A lone tryptophan sits on a helix at one side of the site that this 66-residue, three-helix minibinder covers. The target is bacterial NAD(P)H-dependent oxidoreductase subunit E, or possibly one domain of it. Every structure and every effect on binding described here is a computed prediction, with no measurement behind it.

Target sequence: MGRLASMGLELEEISAEELVELEHMIELAEERGRPVSHYLAAVPLATELRVRSGESSLAVKVCAGTCQRYGALDLLESLVDRWSKDKRFTIVPVTCLDRCDQAPACEVHGDHGQLVIAPATKSSIDEALSSL

Starting binder: SSAEEDEAILEAFADRAGEAIEEIDPEKLREVFDDVVEGQSIRATFLLTRAYQLTEELIERRKAAS

In silico complex, binder last:
Amino acid sequence: MGRLASMGLELEEISAEELVELEHMIELAEERGRPVSHYLAAVPLATELRVRSGESSLAVKVCAGTCQRYGALDLLESLVDRWSKDKRFTIVPVTCLDRCDQAPACEVHGDHGQLVIAPATKSSIDEALSSL
Amino acid sequence: SSAEEDEAILEAFADRAGEAIEEIDPEKLREVFDDVVEGQSIRATFLLTRAYQLTEELIERRKAAS
């Protein structure tokens, strides 16, 4: 087992129902004398683990399946760029949205419903996120 | 296999992300992310994106606290 996988297990041990507070991760890193950046990078290896740090109410589901492979990386880049400027949403990879003919596609899920963006472009994503 | 490859790419990101955290420098973190993610599979890109978002949130917390 590699070092990051071991750190993921440590995070799971301090979690409550697969949820870890970011501040608890910081404390763990200090206690173990290890960089916090490595504990943060261990989270994706523990796929059930969630981190509470100021969680947004919006989820942008992005299809990472083969039928969406055209433009999926460009879409993700656009979402990361928007997110770096306006942290109102979480990017959620999914296997398939059943919109292969309208690739690339994503869905924005909020408290009051969802909005389908297909085909997804930088401008249509910006417009949808602004309307919510 | 894929687990070892996942760890290697995430560790490469995390090794370089440490300086961005210490410097409270979100632009540096974005440069590290862009560099590490280039040419990676969709799976690796999503793993790195999750690590990037969490790391950026930490930087933003420290920036707000300073």

That tryptophan is the target's Trp83. The binder's third helix runs past it and across a largely nonpolar surface that includes the target's Leu40, Pro44, Leu73, Ile91 and Pro93. The first helix lies by the target's Ser37 and His38, and the second by its Val80 and Asp81. Mutations are always in the binder, and each mutant is built on and compared with the current lead, initially the starting design.

The first mutant has glutamate in place of Arg50, a third-helix residue that rests on the target's Pro44 and hydrogen-bonds to its Leu49 backbone. The computed call is that binding is up, and this becomes the current lead. Glu50 gives up that bond but touches both Pro44 and Pro93, while the binder's Gln53 gains a hydrogen bond to the backbone of the target's Ile91. The shorter side chain may let the helix settle closer to the target's strands.

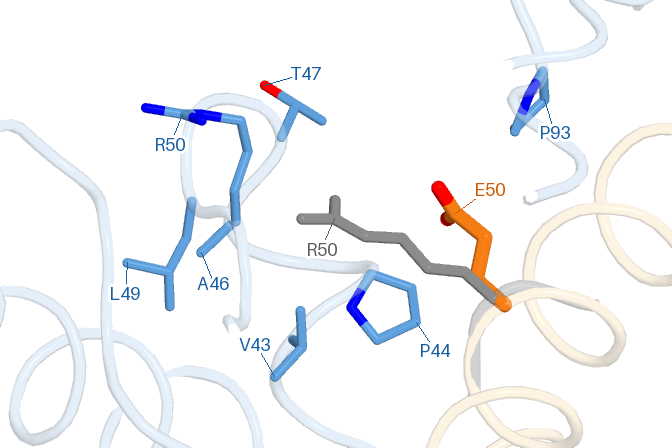
Glutamate (orange) in place of the binder's Arg50 (gray), with target residues including Pro44, Leu49 and Pro93 in blue. The close-ups each come from a single predicted structure, whose polar contacts are dashed; the text counts only contacts that most of the models share.

Next come tryptophan in place of Glu50, by those two prolines, and glutamate in place of Leu54, which nestles against the target's Leu40, Val43 and Val51. After these mutations, the binder is predicted to hold on far more loosely than the current lead does. No reliable pose emerges. Burying a charge among nonpolar residues is a likely cost, though the bulky tryptophan could also be responsible.

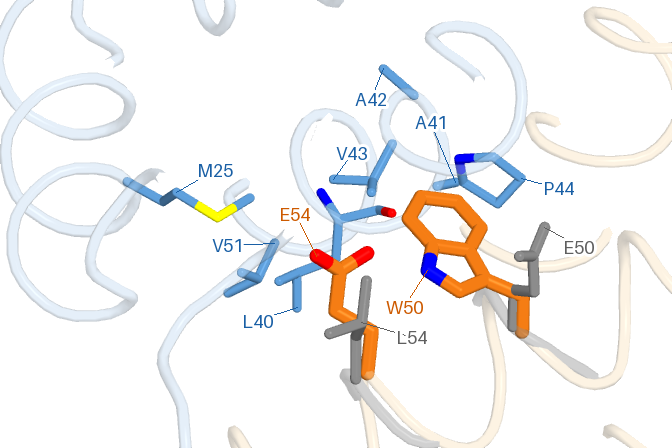
Tryptophan at 50 and glutamate at 54, overlaid on the lead's pose near the target's Leu40, Val43, Pro44 and Val51.

Another mutant combines glutamine in place of Arg30, phenylalanine in place of Tyr52 and aspartate in place of Glu57. On the target, Arg30 forms a salt bridge with Asp81, Tyr52 leans on Val80 and Trp83, and Glu57 touches Trp83 and hydrogen-bonds to Ser53. With all three, the modelled hold loosens greatly. The binder has no dependable placement, and although glutamine cannot form the salt bridge, blame cannot be assigned to one mutation.

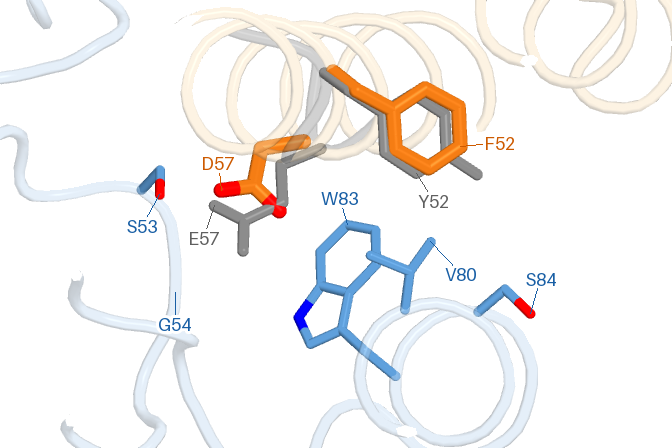
Aspartate at 57 and phenylalanine at 52, overlaid on the lead's pose beside the target's Ser53, Val80 and Trp83.

Aspartate in place of Glu57, the neighbor of the target's Ser53 and Trp83, is then tried alone. The predicted call: no real difference, so the lead stays. Asp57 keeps the bond to Ser53 and lets go of Trp83. That contact seems dispensable, which points to position 30, position 52 or the combination as the previous mutant's problem.

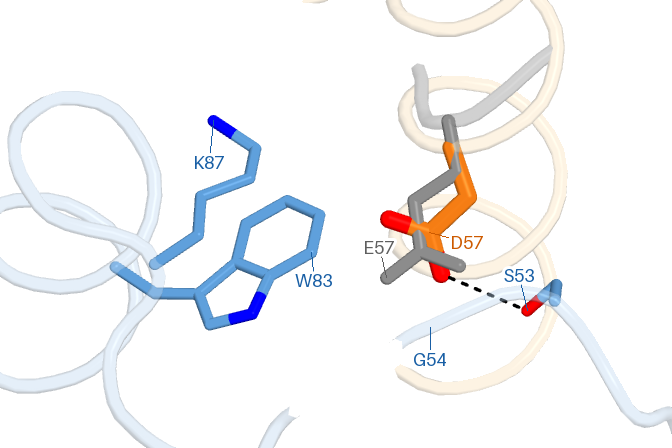
Aspartate in place of Glu57, with the target's Ser53, Gly54, Trp83 and Lys87.

On the first helix, asparagine goes in place of Ala14, which lies against the target's Ser37 and His38 and hydrogen-bonds to Ser37 through its own backbone. Here the prediction is that binding is sharply down. No convincing complex forms. A backbone bond requires close approach, so there is probably little room for more than a methyl group.

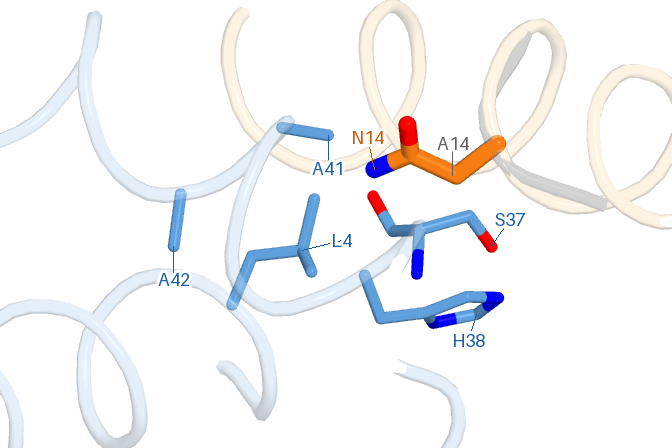
Asparagine in place of Ala14, overlaid on the lead's pose by the target's Ser37, His38 and Ala41.

The next mutation is asparagine in place of Gln53, which touches and hydrogen-bonds to both the target's Trp83 and its Ile91. Afterward, the binder is expected to grip much more loosely than the current lead. Asn53 still touches Trp83 but makes neither bond and loses Ile91. The same amide, on a chain one carbon shorter, apparently cannot reach its partners.

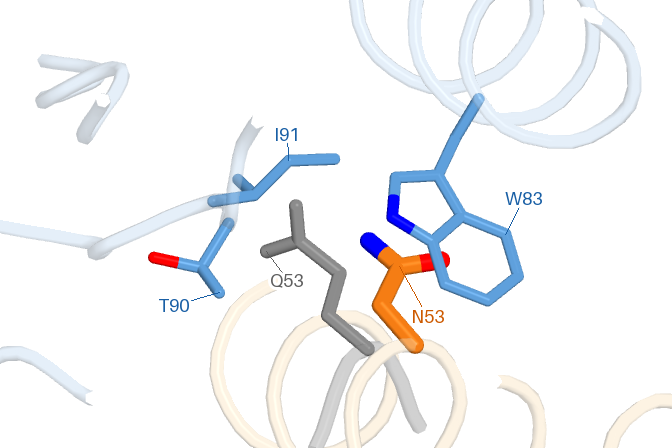
Asparagine in place of Gln53, with the target's Trp83, Thr90 and Ile91.

Back on the first helix, serine goes in place of Glu11, which rests against the target's His38. With serine, the computed hold slackens greatly. The pose becomes uncertain, which that modest contact hardly explains. Serine may offer too little surface or support the helix poorly.

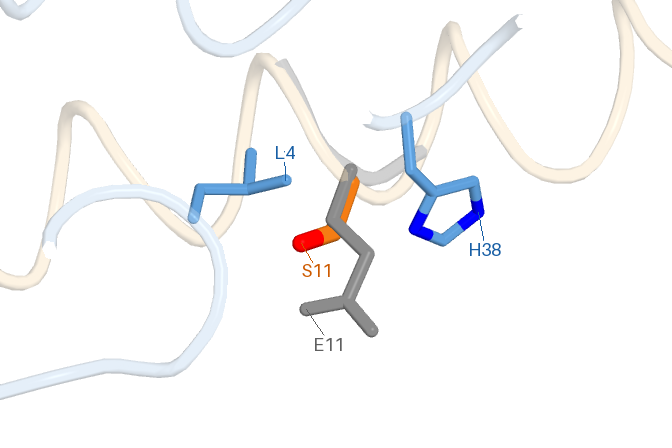
Serine in place of Glu11, overlaid on the lead's pose near the target's Leu4 and His38.

The following mutant has isoleucine in place of that same Glu11 and tryptophan in place of Thr45, a third-helix residue touching the target's Leu73 and Leu76. The predicted call: better, and both mutations join the current lead. Ile11 trades His38 for the target's Leu4, Trp45 keeps both leucines and reaches Glu77, and the binder's Glu7 gains hydrogen bonds to the target's backbone at Arg3 and Leu4. Added nonpolar packing plausibly helps, though neither mutation is isolated. Position 11 evidently can do without His38.

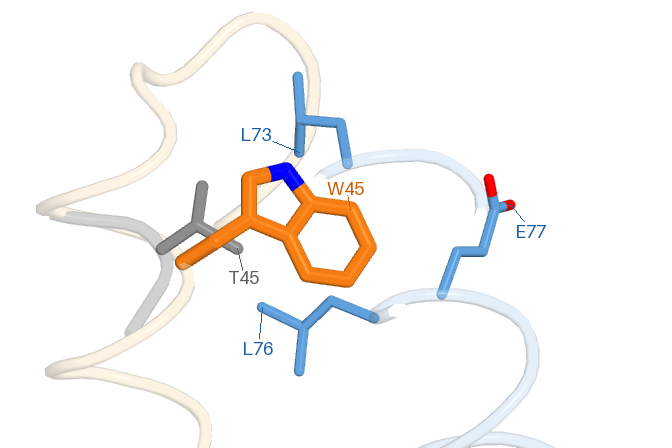
Tryptophan in place of Thr45, with the target's Leu73, Leu76 and Glu77.

Phenylalanine in place of Leu47 is paired with glycine in place of Ala51. Leu47 sits on the target's Pro44, and Ala51 only grazes Ala41 and Pro44. The calculated verdict is that binding falls steeply. No trustworthy pose remains. The ring may crowd the proline, the glycine may destabilize the third helix, or both.

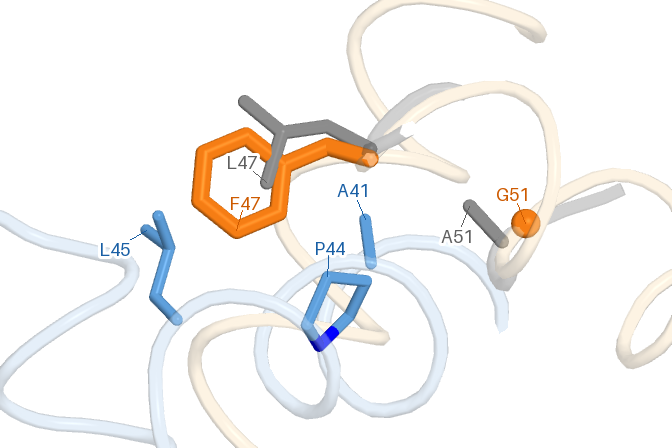
Phenylalanine at 47 and glycine at 51, overlaid on the lead's pose by the target's Ala41, Pro44 and Leu45.

Then come threonine in place of Ile21, which contacts the target's Ser37, and leucine in place of Gln53, the hydrogen-bond partner of its Trp83 and Ile91. After these, the binder is predicted to hold more loosely than the current lead. Thr21 makes no lasting contact, while Leu53 touches both old partners without bonding to them. This fits a need for glutamine's polar tip, but the loss at 21 may contribute.

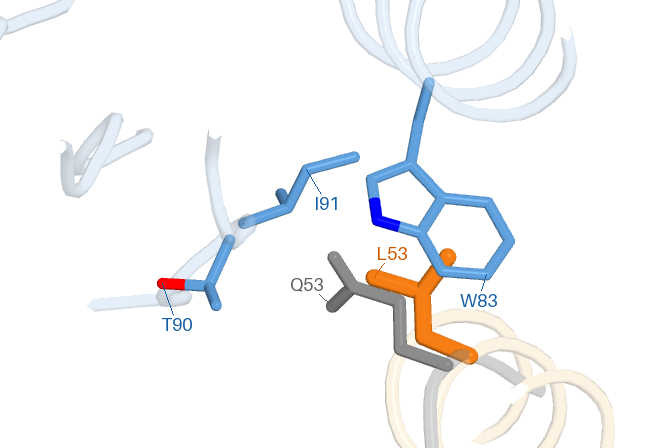
Leucine in place of Gln53, with the target's Trp83, Thr90 and Ile91.

Near the binder's C-terminus, tryptophan goes in place of Arg61, which touches the target's Leu22, pairs with Glu23 and hydrogen-bonds to the Ser53 backbone. With this mutation, the modelled hold is essentially unchanged, and the lead stands. Trp61 spreads over Leu22, Glu23 and Ile26, so new packing may offset the lost polar bonds.

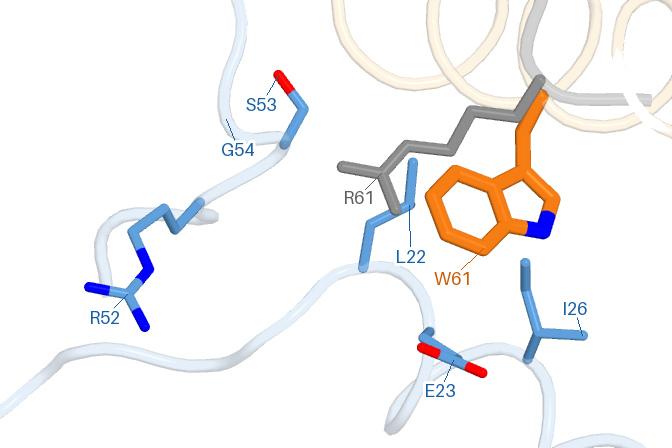
Tryptophan in place of Arg61, with the target's Leu22, Glu23, Ile26 and Ser53.

A triple mutant has alanine in place of Gly18, isoleucine in place of Glu50 and asparagine in place of Gln53. On the target, Gly18 just brushes Ser37, Glu50 rests on Pro44, and Gln53 bonds to Trp83 and Ile91. The predicted call: much worse. Ala18 makes only faint contact and Ile50 touches Pro44 and Pro93, but Asn53 again loses its hydrogen bonds, and the binder's Arg30 parts from the target's Asp81. Asparagine at 53, already costly alone, is the likeliest cause.

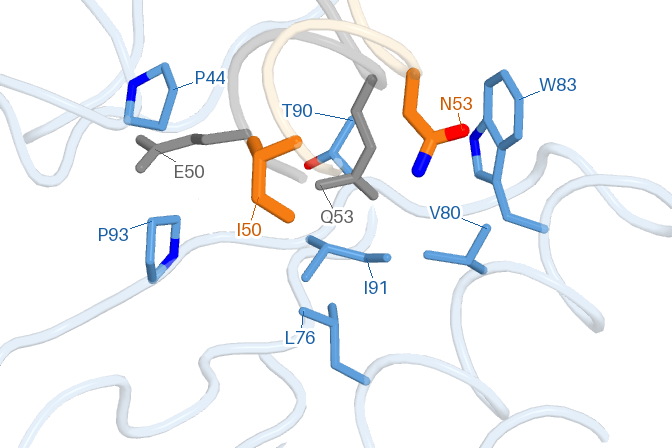
Asparagine at 53 and isoleucine at 50, with the target's Pro44, Trp83, Ile91 and Pro93.

Proline in place of Ile42, which touches the target's Gln68, Ala72 and Leu73, accompanies leucine in place of Arg61, the salt-bridge partner of its Glu23. The computed call is that binding is flat, and neither is kept. Pro42 retains only Leu73, and Leu61 only Leu22. Both positions seem forgiving, perhaps because they lie near the ends of the third helix, and proline is most easily tolerated at a helix's start.

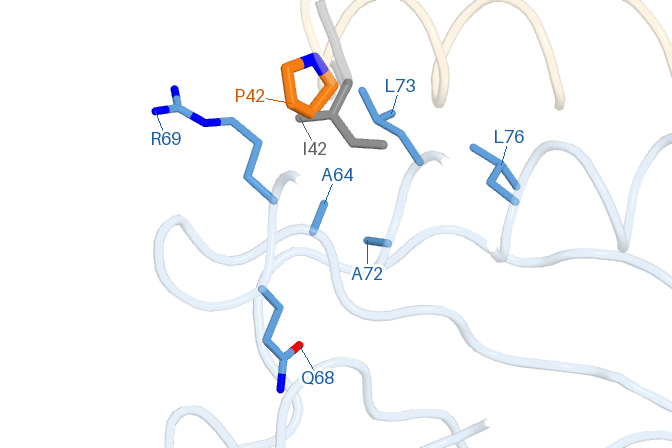
Proline in place of Ile42, with the target's Gln68, Ala72 and Leu73.

Next are tyrosine in place of Ala14, tight against the target's Ser37 and His38, and phenylalanine in place of Thr55, beside its Leu40. After these mutations, the binder is expected to hold far less tightly than the current lead. It finds no credible pose. As with asparagine, crowding at 14 is a reasonable inference, though the ring at 55 may also interfere.

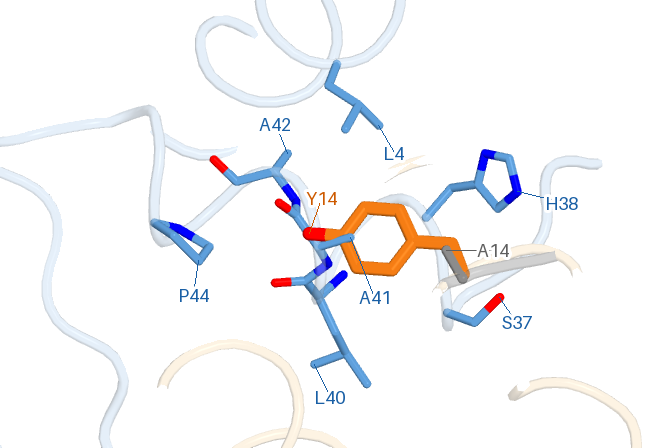
Tyrosine in place of Ala14, overlaid on the lead's pose among the target's Ser37, His38, Leu40 and Ala41.

Tyrosine then goes in place of Glu60, which has no regular contact with the target in the current lead. With it, the predicted hold stays about the same, as does the lead. Tyr60 finds no steady partner either, presumably because the target is out of reach in this pose.

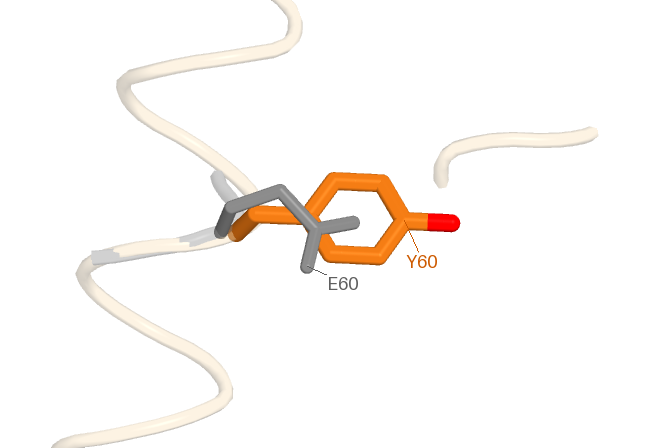
Tyrosine in place of Glu60, with no target residue near enough to draw.

Another mutant brings together leucine in place of Glu56, tyrosine in place of Glu60 and tryptophan in place of Arg61. Glu56 touches the target's Trp83 and forms a salt bridge with Lys87, Glu60 is free, and Arg61 engages its Leu22, Glu23 and Ser53. The computed call: better, making this the current lead.

The binder shifts on the target. Leu56 lies on Glu77 and Val80, Tyr60 hydrogen-bonds to Glu77 and covers Val80 and Asp81, and Trp61 adds Ile26 and Trp83 to its neighbors while bonding to Ser53. The binder's Arg30 switches its salt bridge from the target's Asp81 to Asp74. Since Tyr60 and Trp61 are each neutral alone, the gain probably needs Leu56 or cooperation among the mutations.

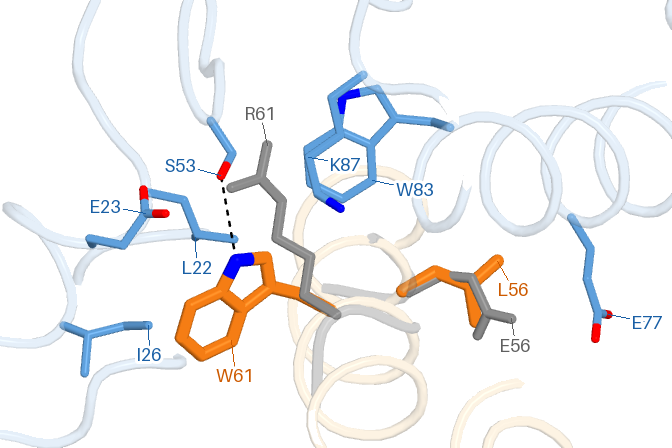
Tryptophan at 61 and leucine at 56, with the old binder overlaid on the new pose and the target's Leu22, Ile26, Glu77 and Trp83 drawn.

On this lead, glutamine goes in place of Arg30, methionine in place of Phe46 and phenylalanine in place of Leu58. On the target, Arg30 touches Leu73 and pairs with Asp74, Phe46 sits among Ala64, Pro93, Val94 and Thr95, and Leu58 meets Ile26, Val36 and Leu40. The prediction has binding far down. Gln30 loses the salt bridge and scarcely reaches Leu73, Met46 loses Thr95, and Phe58 adds Leu22. Both mutants with Gln30 fare badly, suggesting that the charge matters, but neither tests it alone.

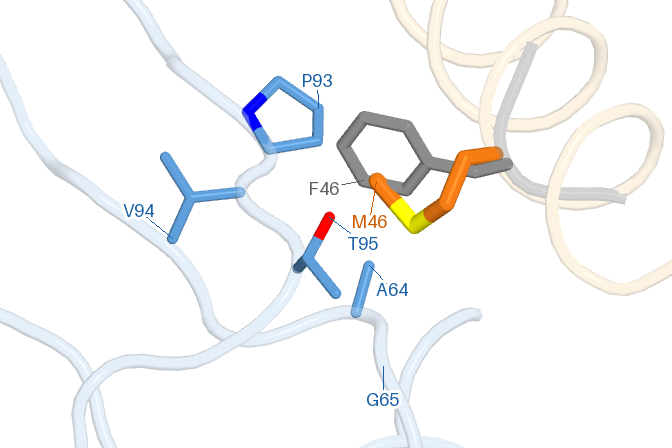
Methionine in place of Phe46, with the target's Ala64, Pro93, Val94 and Thr95.

Glutamine in place of Pro26, which skims the target's Glu77, comes with leucine in place of Tyr52, now resting on its Leu73. After these, the binder is predicted to hold about as tightly as the current lead, and they are not adopted. Gln26 and Leu52 only graze those same partners, so neither position seems to carry much in this pose.

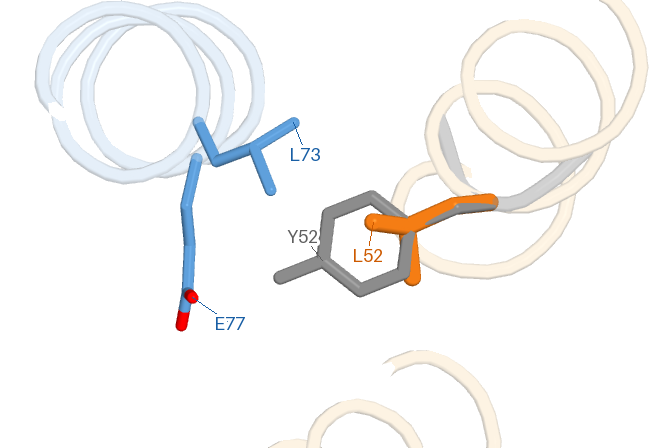
Leucine in place of Tyr52, with the target's Leu73 and Glu77.

The best design overall carries Ile11, Trp45, Glu50, Leu56, Tyr60 and Trp61. It is predicted to bind far better than the starting design, and its modelled interface is confident.

Final binder: SSAEEDEAILIAFADRAGEAIEEIDPEKLREVFDDVVEGQSIRAWFLLTEAYQLTLELIYWRKAAS

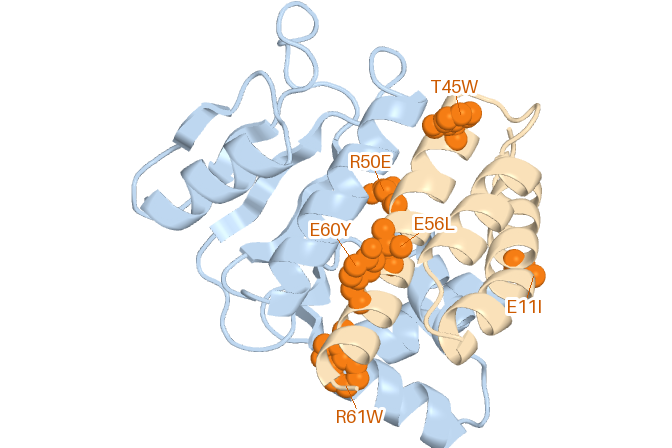
The whole final complex, with the target pale blue, the binder pale orange and the side chains that differ from the start as orange spheres.

The predictions favor a binder whose third helix lays nonpolar side chains along this target: Phe46 by the target's Ala64 and Pro93, Leu47 on its Pro44, and Leu54 and Leu58 around its Leu40. They prefer glutamate to arginine at binder position 50, and glutamine to asparagine at 53, within reach of the target's Ile91. On the first helix they favor a small alanine at 14 against the target's Ser37 and His38, and isoleucine at 11 on its Leu4, a gain seen together with tryptophan at 45. Leucine at 56, tyrosine at 60 and tryptophan at 61 are favored as a set, covering the target from Glu77 to Trp83 and across to Leu22. Arginine at 30 looks worth keeping opposite a target aspartate.

The clearest things to avoid are a larger residue at 14, serine at 11 and a shortened amide at 53. A charge at 54, glycine at 51 and new aromatic rings at 47, 50, 55 or 58 are also suspect, though each appears only alongside other mutations.